# Mutating a nanobody against a DUF47 family protein

The target is a DUF47 family protein from Chloroflexota, or possibly one domain of it. The binding site is a helical surface that mixes hydrophobic side chains with glycines and charged residues.

Target sequence: MKDVISDLYEKITGESTSLGKLFSKIPGIEGYMERSRRREADQLLRETIAARLEEIRLQLGNVHDELGQDIIKAIDHADSFGRVDTKLMGLIGKIKDAPQGYAGFFDAVKVKEEDLARLYAFDEQMLNHVDQIEAGVAALGKAVREDGDIAGALRELDTAVDEANRTFATRGELLSGVADY

Starting nanobody: EVQLVESGGGLVQPGGSLRLSCAASGRTSNVYAMGWYRQAPGKGRELVAGIIASTGSTGYADSVKGRFTISRDNAKNTLYLQMNSLRPEDTAVYYCAFLTRGSGGSVIGLRRYWGQGTLVTVSS

Predicted structure:
Amino acid sequence: MKDVISDLYEKITGESTSLGKLFSKIPGIEGYMERSRRREADQLLRETIAARLEEIRLQLGNVHDELGQDIIKAIDHADSFGRVDTKLMGLIGKIKDAPQGYAGFFDAVKVKEEDLARLYAFDEQMLNHVDQIEAGVAALGKAVREDGDIAGALRELDTAVDEANRTFATRGELLSGVADY
Amino acid sequence: EVQLVESGGGLVQPGGSLRLSCAASGRTSNVYAMGWYRQAPGKGRELVAGIIASTGSTGYADSVKGRFTISRDNAKNTLYLQMNSLRPEDTAVYYCAFLTRGSGGSVIGLRRYWGQGTLVTVSS
């Protein structure tokens, strides 16, 4: 089962990265493969991602404080900054509050290997989005400190948060597409 | 909803002074910040002076520091820009802007409102 799932995962992601690397990042996430562990594995993923995003949002708050030392820049970027922060806060809330009421996946005796591979691919894509958002906040901080392209950094960060939201929005369809015979 | 009306623009010689006014009406509670922008022909809008509503702190673009003074009269709900030692490069349409907070009291849901603009021409 794991070998087949790993092969399907690599075909889906187009990456040379194996499932073993994902399992190292979130120990216990392999629990999707066992009916009794699926709710715990899902909760572990969501809590891990949300905790990372909360830390990143604290970093964004520090960047906002630095920006506020220049009244002109603070006013000029206030609406773009607020929009990004609102989207990030909304994403964190959606991840923390995501339902586990999709009885098919969580209660299924059998789950197709392709469906498991798609769920693990989704999890890795979400971790990649977190990395991109973190890099976007770091780039924004650099632009603020070095009087760089603050507007450009905010646009790129806004895009990264939008992409994370779009990916997370597919979770319901992924879970509901899993059938138990 | 905020409505903003600018006045006080006109033609002035280099070295002269003008005072711009911006009368605000409508929902002016929850203002986060106020400012004066300008737009010269063929250029983008530039914030030249701003006030943070809660602290009264002011800031100025380097190009106008020491020459322009932003102020407000909360009783009249009016924002002012005193422009002294005017130069030909100050020629622009000047816009008043208010940034209002949404419900919840943070920068979430900020709205930026503009006036129609008032032309300032600095020329011999």
């Amino acid at each position: 089962m794991k070998d087949v799932i790993s092969d399907l995962y690599e075909k889906i992601t187009g990456e040379s990265t194996s499932l073993g690397k994902l399992f190292s990042k979130i120990p216990g996430i392999e629990g999707y493969m066992e009916r009794s562990r699926r709710r715990e594995a899902d909760q572990l993923l969501r809590e891990t991602i949300a905790a990372r995003l909360e830390e990143i949002r604290l970093q964004l708050g520090n960047v906002h404080d630095e920006l506020g030392q220049d009244i002109i820049k603070a006013i000029d970027h206030a609406d773009s900054f607020g929009r990004v922060d609102t989207k990030l806060m909304g994403l964190i809330g959606k991840i923390k509050d995501a339902p586990q009421g999709y009885a098919g996946f969580f209660d299924a005796v059998k789950v197709k290997e392709e469906d498991l591979a798609r769920l693990y691919a989704f999890d890795e894509q979400m971790l990649n989005h977190v990395d991109q958002i973190e890099a976007g906040v770091a780039a924004l901080g650099k632009a603020v400190r070095e009087d760089g392209d603050i507007a450009g950094a905010l646009r790129e960060l806004d895009t990264a948060v939008d992409e994370a939201n779009r990916t997370f929005a597919t979770r319901g369809e992924l879970l509901s597409g899993v059938a138990d015979y | 909803e905020v409505q903003l009306v600018e006045s006080g623009g006109g033609l002035v010689q280099p070295g002269g002074s003008l005072r711009l006014s911006c009368a605000a009406s409508g929902r002016t509670s929850n203002v986060y910040a106020m400012g004066w922008y300008r737009q010269a022909p063929g250029k983008g809008r530039e914030l030249v002076a701003g006030i943070i509503a809660s602290t009264g702190s002011t800031g100025y673009a380097d190009s106008v520091k020491g020459r322009f003074t932003i102020s407000r009269d909360n009783a009249k709900n009016t924002l002012y820009l005193q422009m002294n030692s005017l130069r030909p490069e100050d020629t622009a349409v000047y816009y008043c802007a208010f940034l209002t907070r949404g419900s919840g009291g943070s920068v979430i849901g900020l709205r930026r409102y503009w006036g129609q603009g008032t032309l300032v021409t600095v020329s011999s």

Numbering runs sequentially along each chain and follows no antibody scheme. All structures and binding changes here are computed, and none has been checked by measurement.

At the start, the nanobody's Ala33, Leu47, Ile52 and Leu99 gather around target Ile75. Its Leu110 rests on target Ala78, while its Arg112 makes a salt bridge with Asp79 and a hydrogen bond to the Ile75 backbone. Each design is built from, and compared with, the best so far, called the working design.

1. By the model's reckoning, G50P+I108V binds more weakly than the starting nanobody. In CDR2, Pro50 presses against target Ile71, Ile72 and Ile75, which glycine only grazed. In CDR3, Val108 meets target His64 and Gly82, where isoleucine brushed Thr86 and Met89. Framework Leu47 loses target Asp76. The added contact brings no benefit, perhaps because proline strains the backbone, and both mutations are dropped.

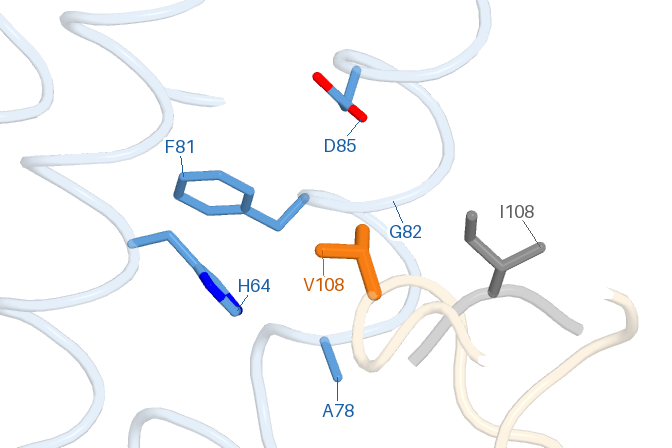
I108V near target His64, Phe81, Gly82 and Asp85, with the old binder laid onto the new pose (old side chain gray, new orange, target blue). Here and below, any dashes link polar atoms that lie close in one sampled model; a bond that most other predictions lack is treated as absent in the text.

2. Per the model, I51F+S57I probably impairs recognition of the target. The original CDR2 residues have only glancing contacts, Ile51 with target Ile75 and Ser57 with Ile71. With both enlarged, the nanobody cannot be placed reliably, so the contacts offer no explanation. Neither is kept.

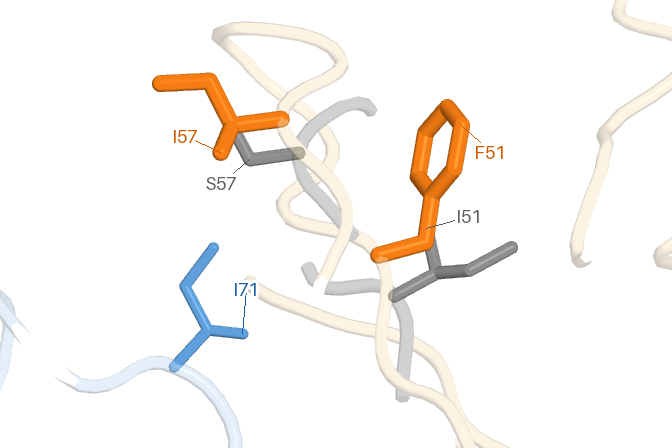
I51F and S57I beside target Ile71.

3. In the computational screen, Y32W+I52Y is predicted to strengthen binding. In CDR1, Tyr32 only skimmed target Ala78, whereas the larger Trp32 lies against Ile75. Tyr52 gives up isoleucine's contact with Ile75, keeps Ile71 and adds a hydrogen bond to the backbone of target Gly68. An aromatic ring tipped with a hydroxyl plausibly suits this spot, where a greasy side chain adjoins accessible backbone. Although Leu47 loses Asp76, this becomes the working design.

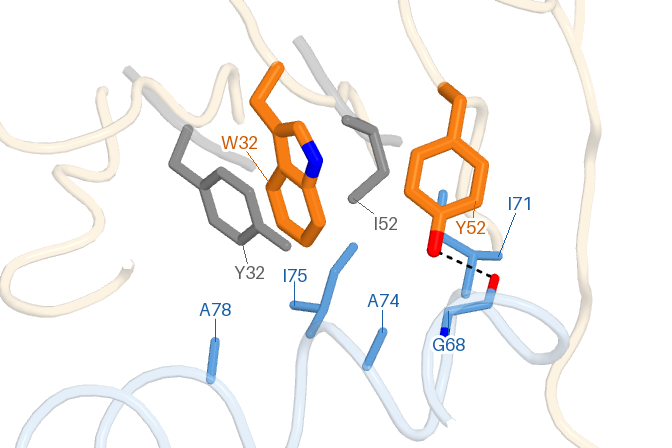
Y32W and I52Y with target Gly68, Ile71, Ala74, Ile75 and Ala78.

4. The nanobody bearing Y52L+I108L is expected to stick less well than the working design. Leu52 still meets target Ile71 but has no hydroxyl to offer Gly68. Position 108 trades target Gly82, Arg83 and Thr86 for Asp85, and Trp32 picks up His64. The missing hydrogen bond is a plausible cost, and the pair is discarded.

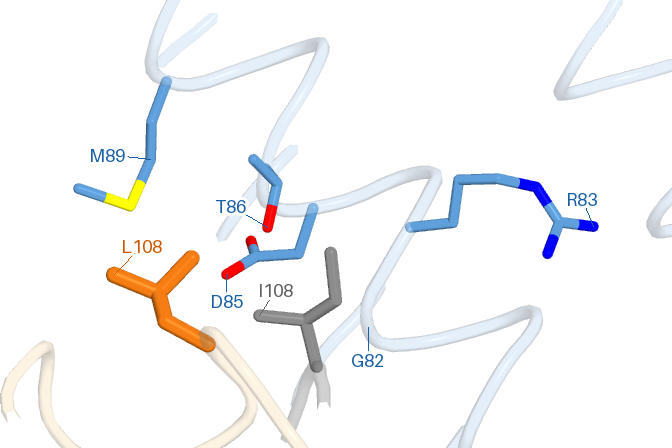
I108L among target Gly82, Arg83, Asp85, Thr86 and Met89.

5. Here's the deal with G50T+G59S: its predicted binding is far worse. Both CDR2 glycines sit just within reach of target Ile71 and Ile72, and replacing them leaves no trustworthy model of the complex. There may be little room for side chains here, so the glycines stay.

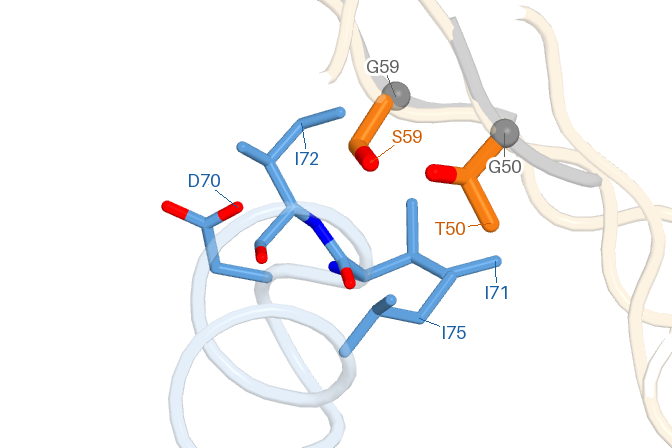
G50T and G59S near target Asp70, Ile71, Ile72 and Ile75, with the variant laid onto the earlier design's pose.

6. For G59A+R112Q, the computed call is far worse. Alanine adds a methyl group near target Ile71 and Ile72, while neutral glutamine cannot reproduce arginine's salt bridge with Asp79. No dependable binding arrangement emerges, and either mutation could be responsible. Both are rejected.

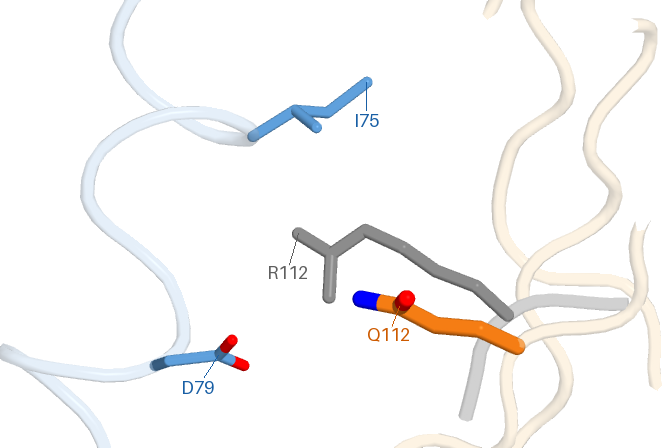
R112Q near target Ile75 and Asp79, with the variant laid onto the earlier design's pose.

7. The model rates T58S+G59L a much weaker binder than the working design. Thr58, which grazes target Ile71, loses just a methyl group, but position 59 gains a bulky side chain beside Ile71 and Ile72. The complex again becomes uncertain, which fits crowding at 59. The working design stands.

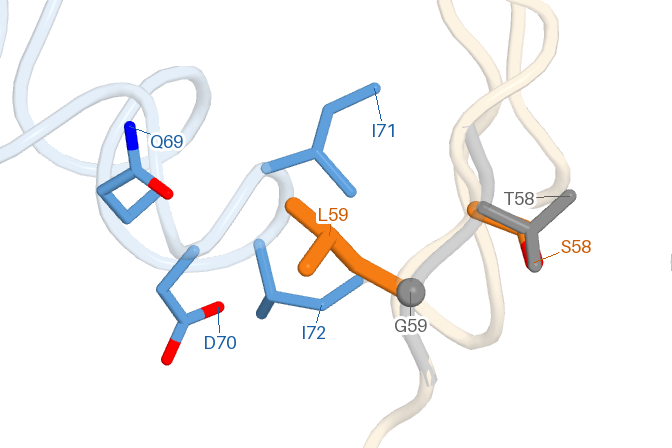
T58S and G59L near target Gln69, Asp70, Ile71 and Ile72, with the variant laid onto the earlier design's pose.

8. According to the model, I51N+Y52F probably weakens recognition. Asn51 brushes target Ile71 much as isoleucine did. Phe52 lies against Gly68 and Ile71 but cannot make the backbone hydrogen bond. As with leucine, this suggests that the hydroxyl matters, though a polar residue at 51 could carry its own cost. Neither is carried forward.

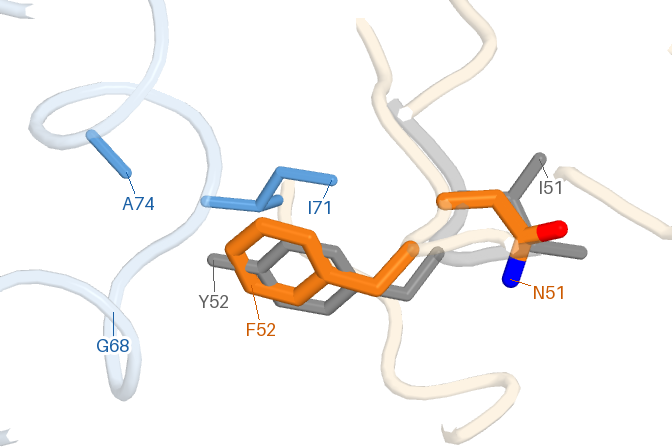
I51N and Y52F with target Gly68, Ile71 and Ala74.

9. The screen predicts that G59I+S106H weakens binding sharply. Isoleucine puts a branched side chain beside target Ile71 and Ile72, and histidine replaces a CDR3 serine that lightly touches Thr86. The model cannot settle on a placement. Given the other results at 59, His106 need not be the cause, but both are dropped.

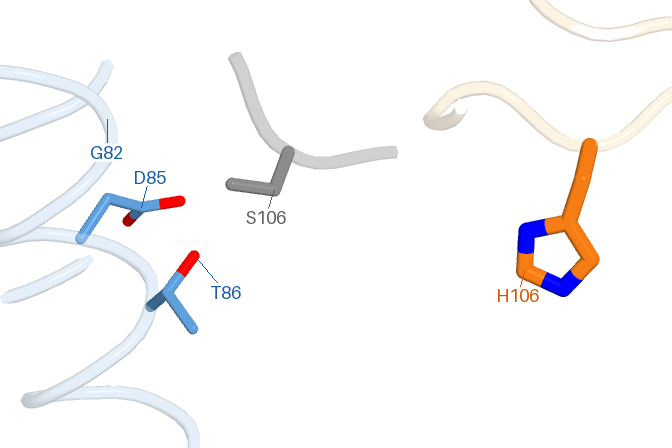
S106H near target Gly82, Asp85 and Thr86, with the variant laid onto the earlier design's pose.

10. With G50D+L110I, the nanobody is expected to stick far worse. Aspartate brings a charge next to hydrophobic target Ile71 and Ile72, and isoleucine reshapes a CDR3 side chain that skims Ala78. No reliable complex results. Burying that charge could be costly, although proline and threonine at 50 also came with losses. The pair is set aside.

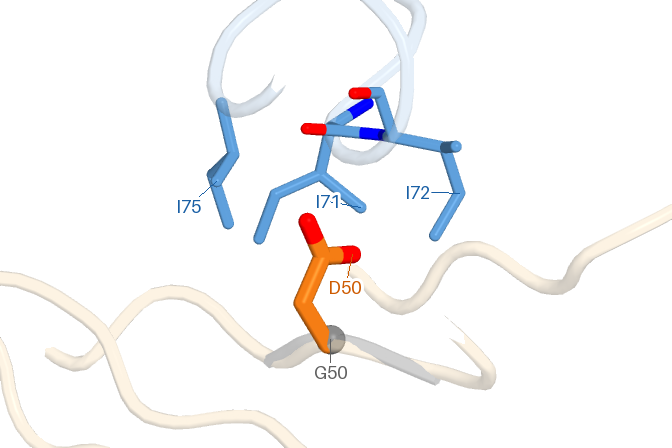
G50D near target Ile71, Ile72 and Ile75, with the variant laid onto the earlier design's pose.

11. The story with W32Y+G109D is that predicted binding stays about the same. The restored Tyr32 leaves target Ile75 and grazes Ala78, while position 109 in CDR3 has no lasting contact before or after. Leu47 regains target Asp76, and Ile108 loses Thr86. This hints that Tyr52 supplied more of the earlier gain than Trp32, unless Asp109 is compensating. The working design keeps Trp32 and Gly109.

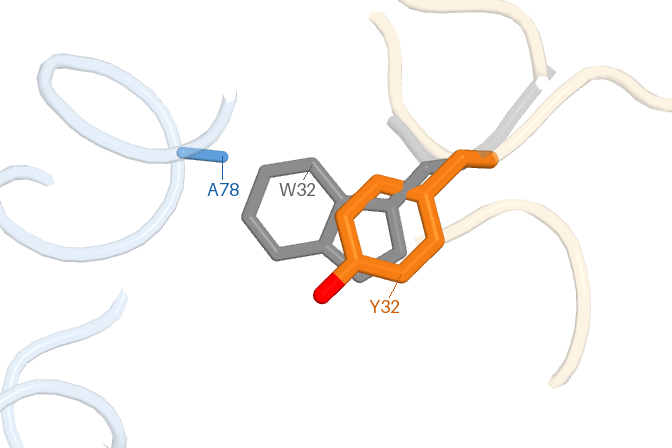
W32Y beside target Ala78, with the old binder laid onto the new pose.

12. On V107P+I108L, the model's call is better. Val107 rested on target Gly82, whereas Pro107 lightly touches Arg57, Asp85 and Met89. Position 108 moves from Gly82, Arg83 and Thr86 to Leu60, His64 and Asp85, giving leucine a hydrophobic partner in Leu60. Trp32 also gains target His64 and Ala74, and Tyr52 settles closer against Gly68. Leu108 did not reach Leu60 in design 4, so proline may be shaping the loop to present it. This is the new working design.

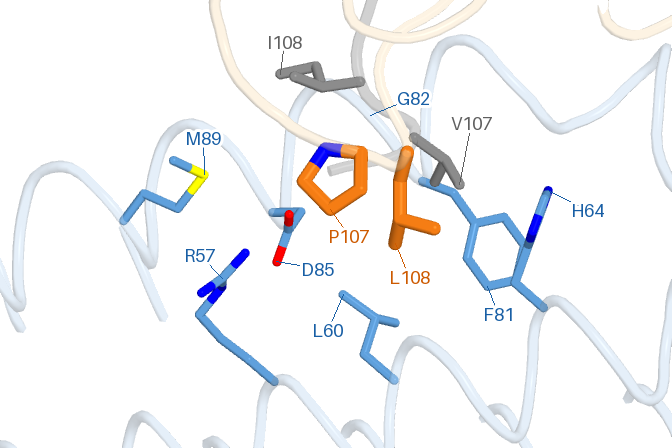
V107P and I108L with target Arg57, Leu60, His64, Phe81, Gly82, Asp85 and Met89, the old binder laid onto the new pose.

13. By the model's estimate, G59I+L108F is a far weaker binder. Phenylalanine replaces the leucine nestled against target Leu60, His64 and Asp85, and isoleucine again replaces the glycine near Ile71 and Ile72. The placement becomes unreliable. Since every design altering Gly59 has done this, we learn little about Phe108. Neither is retained.

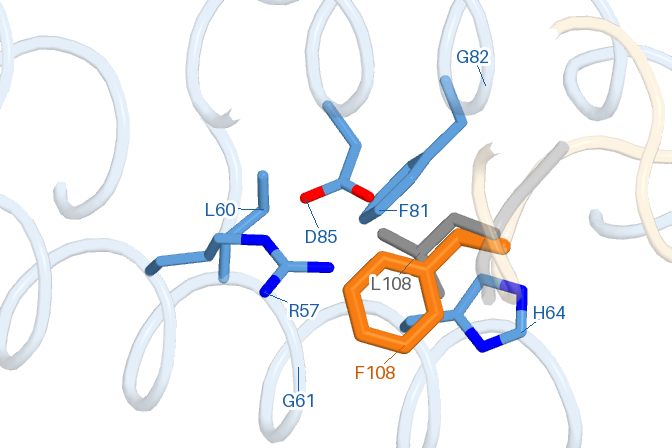
L108F among target Arg57, Leu60, Gly61, His64, Phe81, Gly82 and Asp85.

14. Per the model, V31T+L110F probably enhances recognition. Position 31 in CDR1 has no persistent target contact as either residue. Phe110 keeps leucine's contact with target Ala78 and extends to His64, while Leu108 gains Phe81. The broader ring plausibly fills the space over the small alanine, although an indirect effect of Thr31 cannot be excluded. Both join the working design.

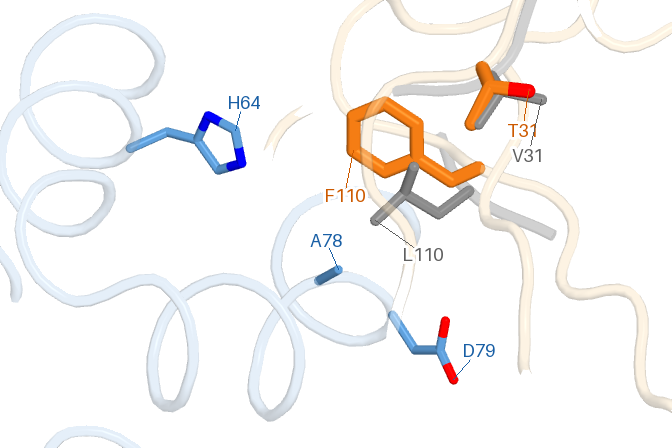
V31T and L110F, with target His64, Ala78 and Asp79.

15. In the screen, G109T+R112G is predicted to weaken binding greatly. Thr109 makes firmer contact with target Gly82 than glycine did, but Gly112 loses both the Asp79 salt bridge and the hydrogen bond to the Ile75 backbone. Removing that polar anchor is the likelier cause, consistent with the glutamine design. Both mutations are dropped.

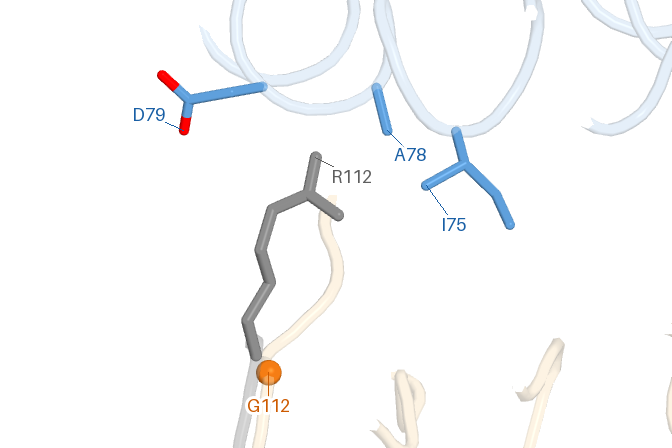
R112G beside target Ile75, Ala78 and Asp79.

The best overall is design 14, which carries V31T+Y32W+I52Y+V107P+I108L+L110F. It is predicted to bind far better than the starting nanobody, with a confidently modelled interface.

Final nanobody: EVQLVESGGGLVQPGGSLRLSCAASGRTSNTWAMGWYRQAPGKGRELVAGIYASTGSTGYADSVKGRFTISRDNAKNTLYLQMNSLRPEDTAVYYCAFLTRGSGGSPLGFRRYWGQGTLVTVSS

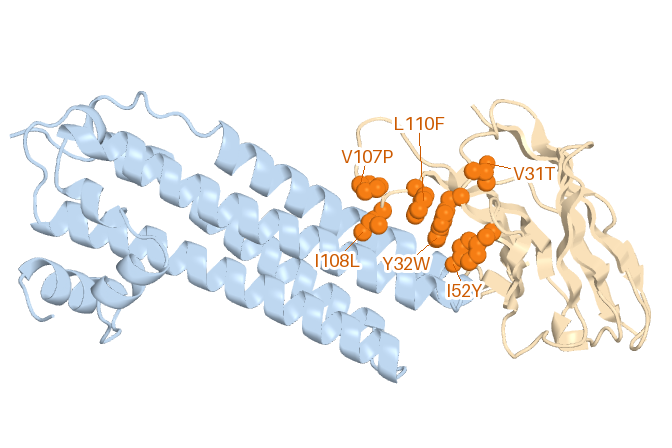
The final complex, with the target pale blue, the nanobody pale orange and the side chains that differ from the start as orange spheres.

For this target, the predictions favor hydrophobic cover around Ile75, supplied by the nanobody's Trp32, Ala33, Leu47 and Leu99, with tyrosine apparently also acceptable at 32. They favor a second nonpolar patch from CDR3, where Leu108, preceded by proline, reaches target Leu60, His64 and Phe81, and aromatic Phe110 spans His64 and Ala78.

Polar contacts complete the modelled interface. Position 52 appears to need a ring and a hydroxyl, for target Ile71 and the Gly68 backbone, and position 112 a long, positive side chain for Asp79 and the Ile75 backbone. Ser106 also hydrogen-bonds to target Asp85. Although every mutation was tested as part of a pair, the predictions argue against removing the Tyr52 hydroxyl, replacing Arg112, or giving the nanobody's Gly50 or Gly59 a side chain.